Nanobody variants against a Streptomyces HPF/RaiA family protein

An arginine projects from a helix of the target, a Streptomyces ribosome-associated protein of the HPF/RaiA family, in the middle of a positively charged patch. Beside it lie strands bearing both hydrophobic and charged side chains. Our binder is a nanobody modelled across these two surfaces.

Target sequence: MTSDKAQATPTVRLRSDGPVDKDTLDYARAKVDAVVSRPGLPAVTGEVRIVRAARHAEHPWLATADLRVGGHQVVVLAEEATGREVVDKLQDRLRRQTDKAAHAWDDGHRAAAPPWRGGRQSA

Starting nanobody: EVQLLESGGGEVQPGGSLRLSCAASGFTSGYIVRSWYRQAPGKQREWVSTIDFGGDIDYAESVKGRFTISRDNAKNTLYLQMSSLRAEDTAVYYCARRVVQHIGGNPEPTEKVWGQGTLVTVKP

A model of the two together, with the target as the first chain:
Amino acid sequence: MTSDKAQATPTVRLRSDGPVDKDTLDYARAKVDAVVSRPGLPAVTGEVRIVRAARHAEHPWLATADLRVGGHQVVVLAEEATGREVVDKLQDRLRRQTDKAAHAWDDGHRAAAPPWRGGRQSA
Amino acid sequence: EVQLLESGGGEVQPGGSLRLSCAASGFTSGYIVRSWYRQAPGKQREWVSTIDFGGDIDYAESVKGRFTISRDNAKNTLYLQMSSLRAEDTAVYYCARRVVQHIGGNPEPTEKVWGQGTLVTVKP
Repeated sequence: MTSDKAQATPTVRLRSDGPVDKDTLDYARAKVDAVVSRPGLPAVTGEVRIVRAARHAEHPWLATADLRVGGHQVVVLAEEATGREVVDKLQDRLRRQTDKAAHAWDDGHRAAAPPWRGGRQSA
Repeated sequence: EVQLLESGGGEVQPGGSLRLSCAASGFTSGYIVRSWYRQAPGKQREWVSTIDFGGDIDYAESVKGRFTISRDNAKNTLYLQMSSLRAEDTAVYYCARRVVQHIGGNPEPTEKVWGQGTLVTVKP
């Protein structure tokens, strides 16, 4: 049987730590997939971790991601009071960072330094 | 372990500007996420701005367009350029950081580290 043969989740793995409810994990899966499956992106692989501290904390929800977007590394951290908020923030940051990485991938095949600065090589 | 030290606070007129600095000392490895927070008298500490390892920046709505976060990785220093200051910006400003590490193949966030704070007072 090949119930998972359709490459269900080989590109970005989602893990959790602490008391993370199923609804939050499902929400995270949907939001992450919505970012990484957008047309025009290079292949995206990597890992996302949703963490909930068991004890009282000001912001007990953390989300981290370490992804590769066309070979370019994207690392994101989000910290919020609720599971929905942390996933929303993670998605927002992933969207911006994957767009940035996709543009860097294109520019990297044309120039050694970002053209908007011109002076990056001074370092 | 890392120690954070804020500086640059002081008194300023409404509409004025200040630049806060946060120098970090000690060894750090990993993907560093750096933030500014503030706490006004009688209020809870609130998030102001964050810059992550890749340079992605976020601001609280109350400061967007007026404050600019930046960093100098060579000096291990975080900055907050504040402009168009208002009375409601009066607070003790804190820098904070977390590190994302790969432990056991997973991105692991560390506990947050705080500075001691620097007072910003916007005169009435």

That arginine is target R96. Initially the binder's CDR2 loop faces its helix, while CDR1 and CDR3 lie against the strands. Numbering runs sequentially along each chain and follows no antibody scheme. All structures and changes in binding here are computed, not measured. Each variant is built on and compared with the current lead, at first the starting nanobody.

1. D56E is predicted to diminish binding. In CDR2, D56 forms a salt bridge with target R96 and rests against R96 and Q97. Glutamate keeps the charge but adds a methylene group, which may fit poorly in this version of the loop. The variant cannot be placed reliably, so that explanation is tentative.

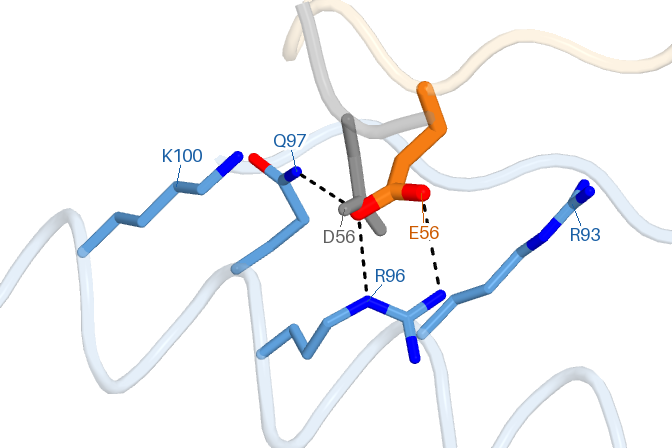
D56E beside target R93, R96, Q97 and K100, with the old side chain gray, the new one orange and target residues blue. Dashes in these pictures mark polar contacts in a single prediction; some don't hold up in repeat predictions, and the text doesn't count them.

2. P109G comes out far behind in the prediction. This CDR3 proline lies against target L62 and T64. Glycine removes that nonpolar surface and frees the backbone, and either effect could be costly, though the variant's own contacts are uncertain.

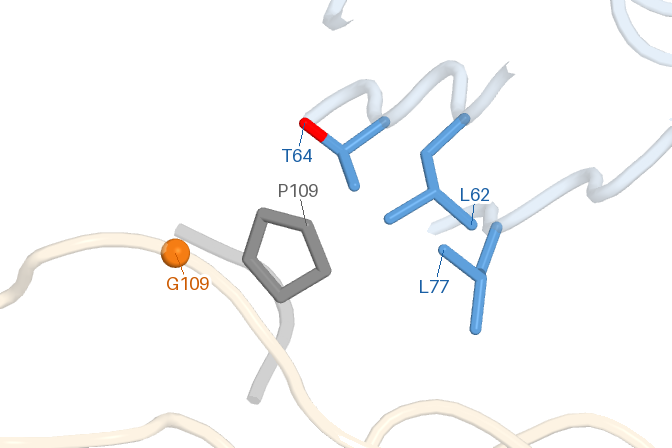
P109G, laid onto the earlier pose, near target L62, T64 and L77.

3. G105Y is computed to be unfavorable. G105 in CDR3 only grazes target E47, so there is little direct contact to lose. The model gives the tyrosine no dependable position. Perhaps the loop needs glycine's backbone freedom or lacks room for a ring.

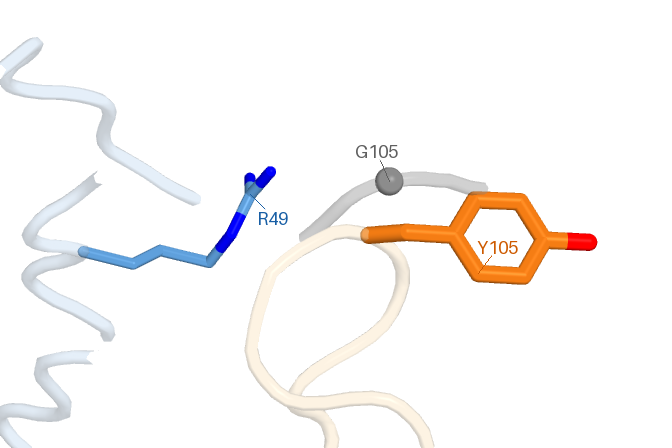
G105Y near target R49.

4. With D58K, predicted affinity falls steeply. D58 in CDR2 forms salt bridges with target R93 and R96, although it also sits near the acidic D92. Lysine's placement is unresolved, but turning attraction to those arginines into repulsion is a likely cause.

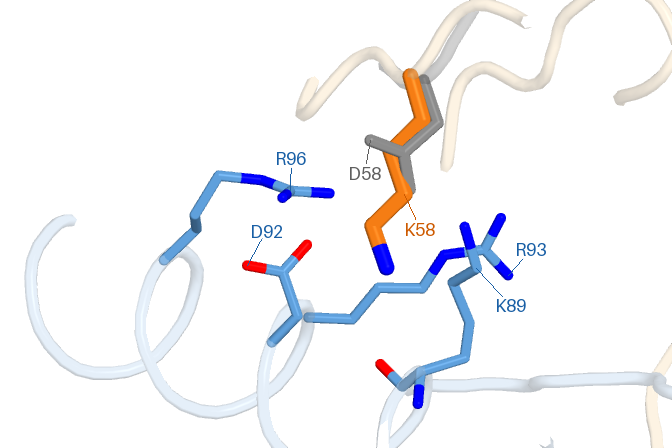
D58K, laid onto the earlier pose, near target K89, D92, R93 and R96.

5. G54N+D56Q+H102D is predicted to diminish binding. In the current lead, G54 skims target Q97 and K100, D56 pairs with target R96, and H102 in CDR3 hydrogen-bonds to target D66. Glutamine removes the charge facing the arginine, while aspartate puts an acid opposite an acid. Both could hurt, but the modelled complex is unreliable and no single mutation can be blamed.

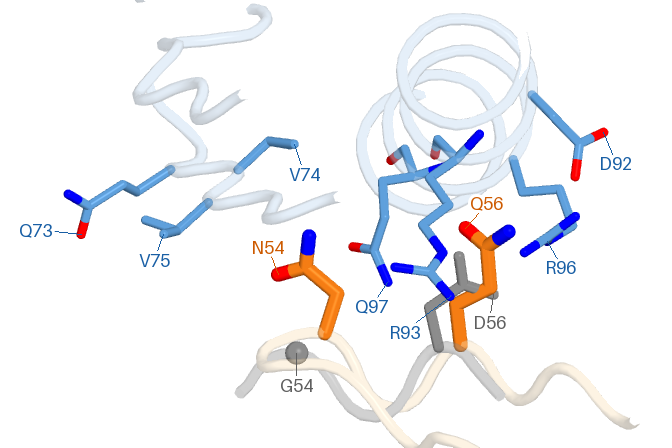
D56Q and G54N, laid onto the earlier pose, near target V75, R93, R96 and Q97.

6. P107G comes out behind in the prediction. P107 in CDR3 sits against target T64, A65 and D66, and its backbone hydrogen-bonds to T64. Glycine could in principle keep that bond, but has no side chain to cover the strand. Lost packing is plausible, although there is no trustworthy structure to confirm it.

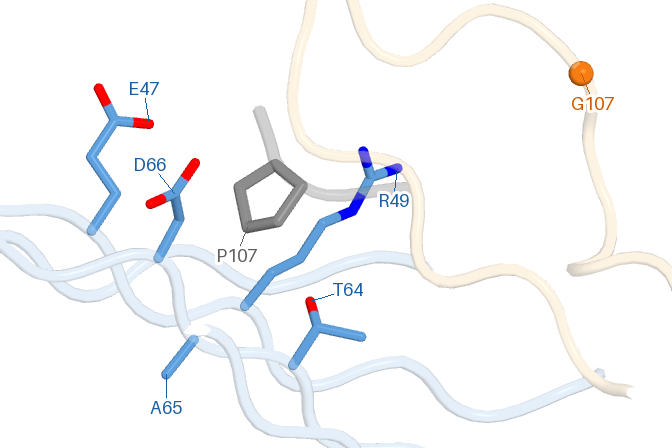
P107G, laid onto the earlier pose, near target T64, A65 and D66.

7. D58E leaves predicted affinity about level. The longer acid keeps the salt bridge to target R93, trades R96 for K89 and is no longer close to D92. Elsewhere, binder N106 loses contact with target R15, and binder P107 stops packing against target T64. Set beside D58K, this suggests that charge matters more here than length. The starting nanobody remains the current lead.

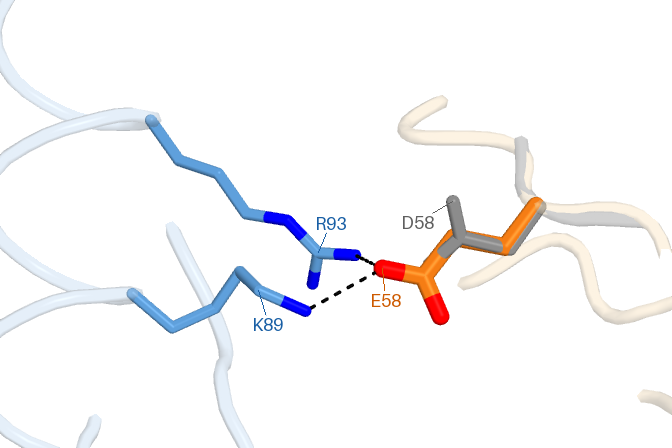
D58E near target K89 and R93, with the old binder laid onto the new pose.

8. G54N+D56E+N106R is predicted to boost binding and becomes the current lead. N54 hydrogen-bonds to the backbone of target V75 and leans on Q97. E56 keeps the salt bridge to target R96 and hydrogen-bonds to Q97. Binder F53 now meets target V76 and L77, while binder V100 leaves target V75. In CDR3, R106 gives up asparagine's hydrogen bond to target R15 and sits near the like-charged R49. The richer CDR2 contacts may explain the gain, but no mutation is isolated. Note that D56E alone is computed to be unfavorable, so its companions either change its effect or outweigh it.

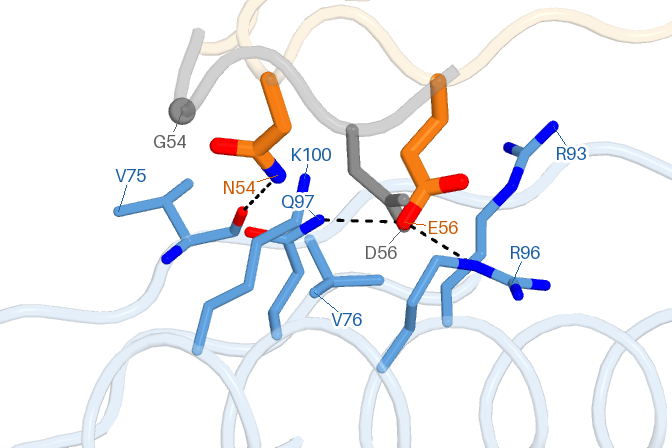
D56E and G54N near target V75, V76, R96 and Q97.

9. With P107L, predicted affinity rises sharply, and the mutation is carried forward. Leucine touches target D66, just as proline does in the preceding lead, and binder R98 loses its packing against target L77. These contacts do not explain so large a gain. Together with P107G, the result suggests that nonpolar bulk matters more here than proline's rigidity.

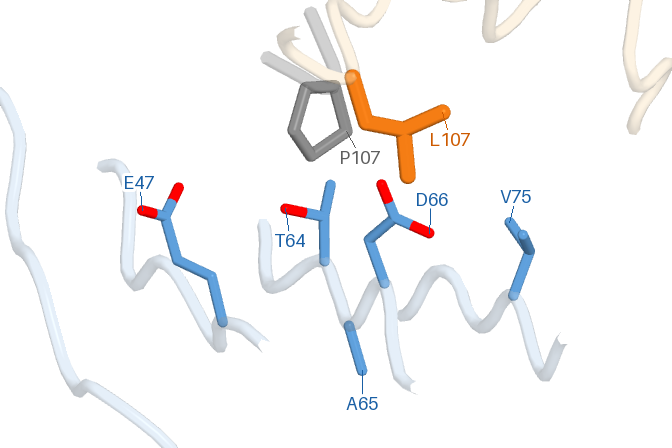
P107L near target E47, T64, A65, D66 and V75.

10. H102T is computed to be roughly neutral and is not kept. Histidine's hydrogen bond to target D66 disappears, and the shorter threonine finds no lasting partner. That bond apparently adds little, perhaps because water can satisfy the aspartate equally well.

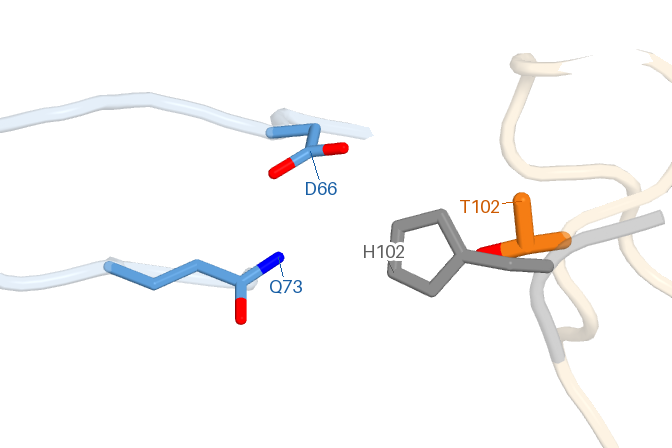
H102T near target D66 and Q73.

11. D52P+F53M+E56R is computed to be strongly unfavorable. R56 still lies against target R96, but like charges replace the salt bridge. Where F53 covers target V75, V76 and L77, methionine reaches only L77. P52 loses aspartate's faint contact with target R93 and may distort CDR2. The charge reversal echoes D58K, though any of these mutations could contribute.

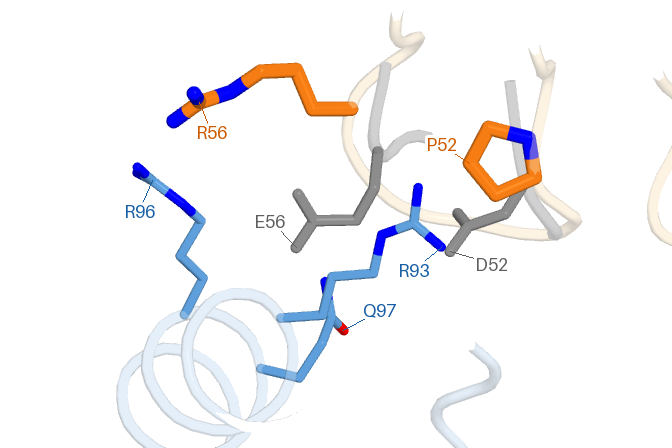
E56R and D52P near target R93, R96 and Q97.

12. D52L comes out behind in the prediction. Leucine settles against target R93, which aspartate hardly reaches, and binder E56 gains a salt bridge to that arginine. However, binder N54 loses its hydrogen bond to target V75, and E56 loses its packing on target R96 and its hydrogen bond to Q97. The new contacts seem to be worth less than those they disturb.

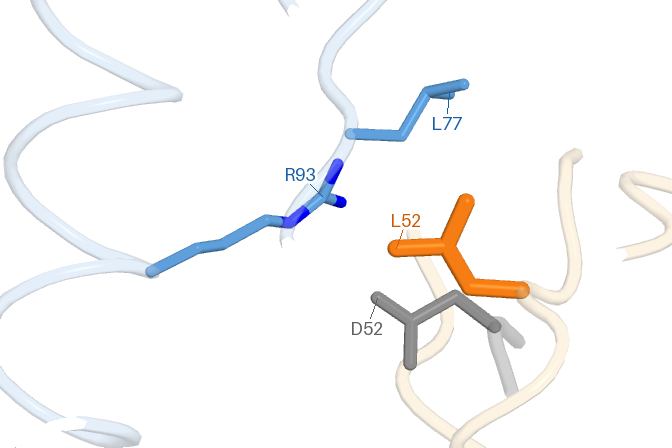
D52L near target L77 and R93.

13. With N54L, predicted affinity falls. Leucine is similar in size to asparagine and still touches target Q97, but its side chain cannot hydrogen-bond to the backbone of target V75. This single mutation suggests that the amide's bond is useful, in agreement with D52L.

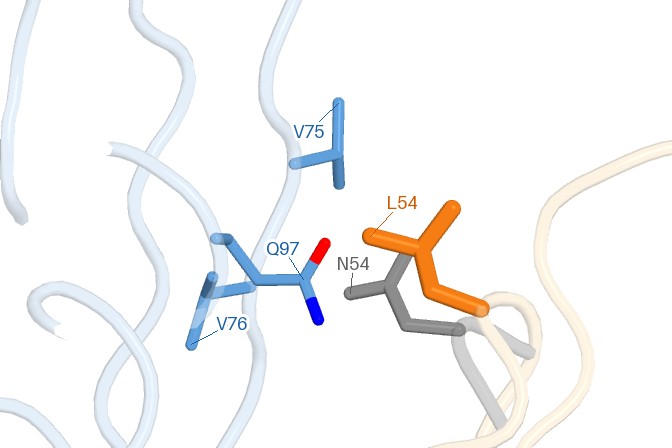
N54L near target V75, V76 and Q97.

14. K112P comes out ahead in the prediction and joins the current lead. This CDR3 lysine forms a salt bridge with target E79, whereas proline makes no persistent contact. Packing also lapses between binder F53, E56 and L107 and target V76, R96 and D66, respectively. The contacts therefore do not account for the gain. One possibility is that proline steadies a useful loop shape.

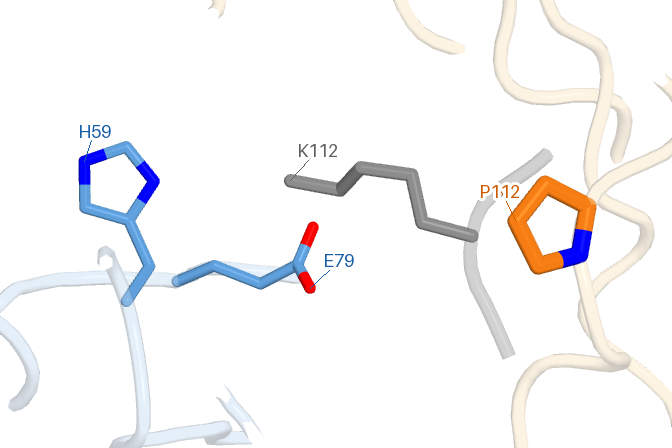
K112P near target H59 and E79.

15. V100W+H102F+P109R leaves predicted binding essentially unchanged, and the current lead stays. Within CDR3, W100 adds target L62 to valine's contact with L77, and F102 exchanges a hydrogen bond for packing against target D66 and V75. R109 leaves target L62 and pairs with E79, which binder R98 releases. Gains and losses may cancel. Proline at 109 is thus replaceable in this setting, possibly because tryptophan covers the surface it vacates.

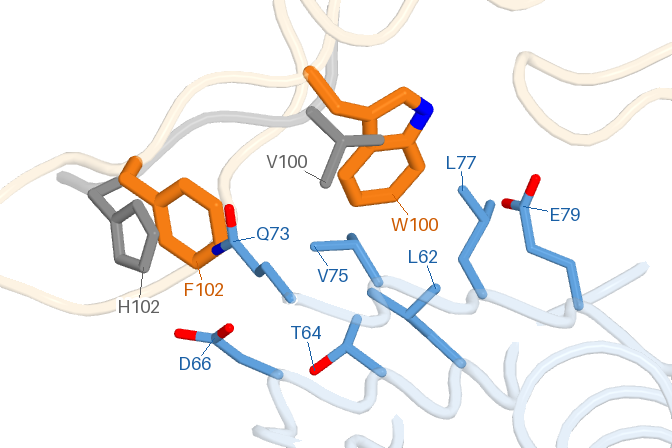
V100W and H102F near target L62, D66, V75 and L77.

16. H102R finishes about even in the prediction and is not adopted. Arginine turns the hydrogen bond with target D66 into a salt bridge. Binder E56 and L107 regain packing against target R96 and D66, respectively, but Y31 in CDR1 loses its hydrogen bond to target Q73. As with H102T, the type of contact made with D66 seems to matter little at this position.

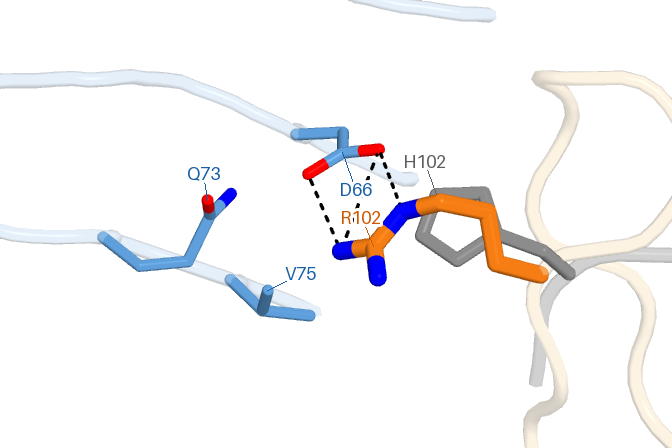
H102R near target D66, Q73 and V75.

The best design overall is variant 14, which carries G54N+D56E+N106R+P107L+K112P. It has a confidently modelled interface and comes out far ahead of the start in the prediction.

Final nanobody: EVQLLESGGGEVQPGGSLRLSCAASGFTSGYIVRSWYRQAPGKQREWVSTIDFNGEIDYAESVKGRFTISRDNAKNTLYLQMSSLRAEDTAVYYCARRVVQHIGGRLEPTEPVWGQGTLVTVKP

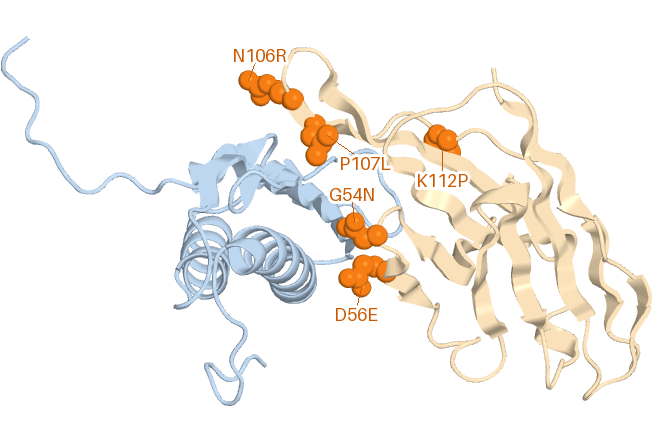
The whole final complex, with the target pale blue, the binder pale orange and side chains that differ from the start as orange spheres.

Against this target's basic helix, the predictions favor an acidic CDR2. In the final model, binder E56 pairs with target R96, and binder D58 with target K89 and R93. Either acid serves at 58, while the choice at 56 may depend on its neighbors. Asparagine at binder position 54 supplies a hydrogen bond to the target backbone, and aspartate is preferred to leucine at 52.

Over the strands, the predictions favor nonpolar cover for target L62, V75 and L77, provided by binder Y31, F53, V100 and P109, with binder R98 pairing with target E79 nearby. In CDR3, leucine at 107 and proline at 112 each raise predicted affinity for reasons the contacts leave open, whereas position 102 accepts several side chains. The predictions argue against positive charge facing the helix, leucine at 54, tyrosine at 105, and glycine at 107 or 109.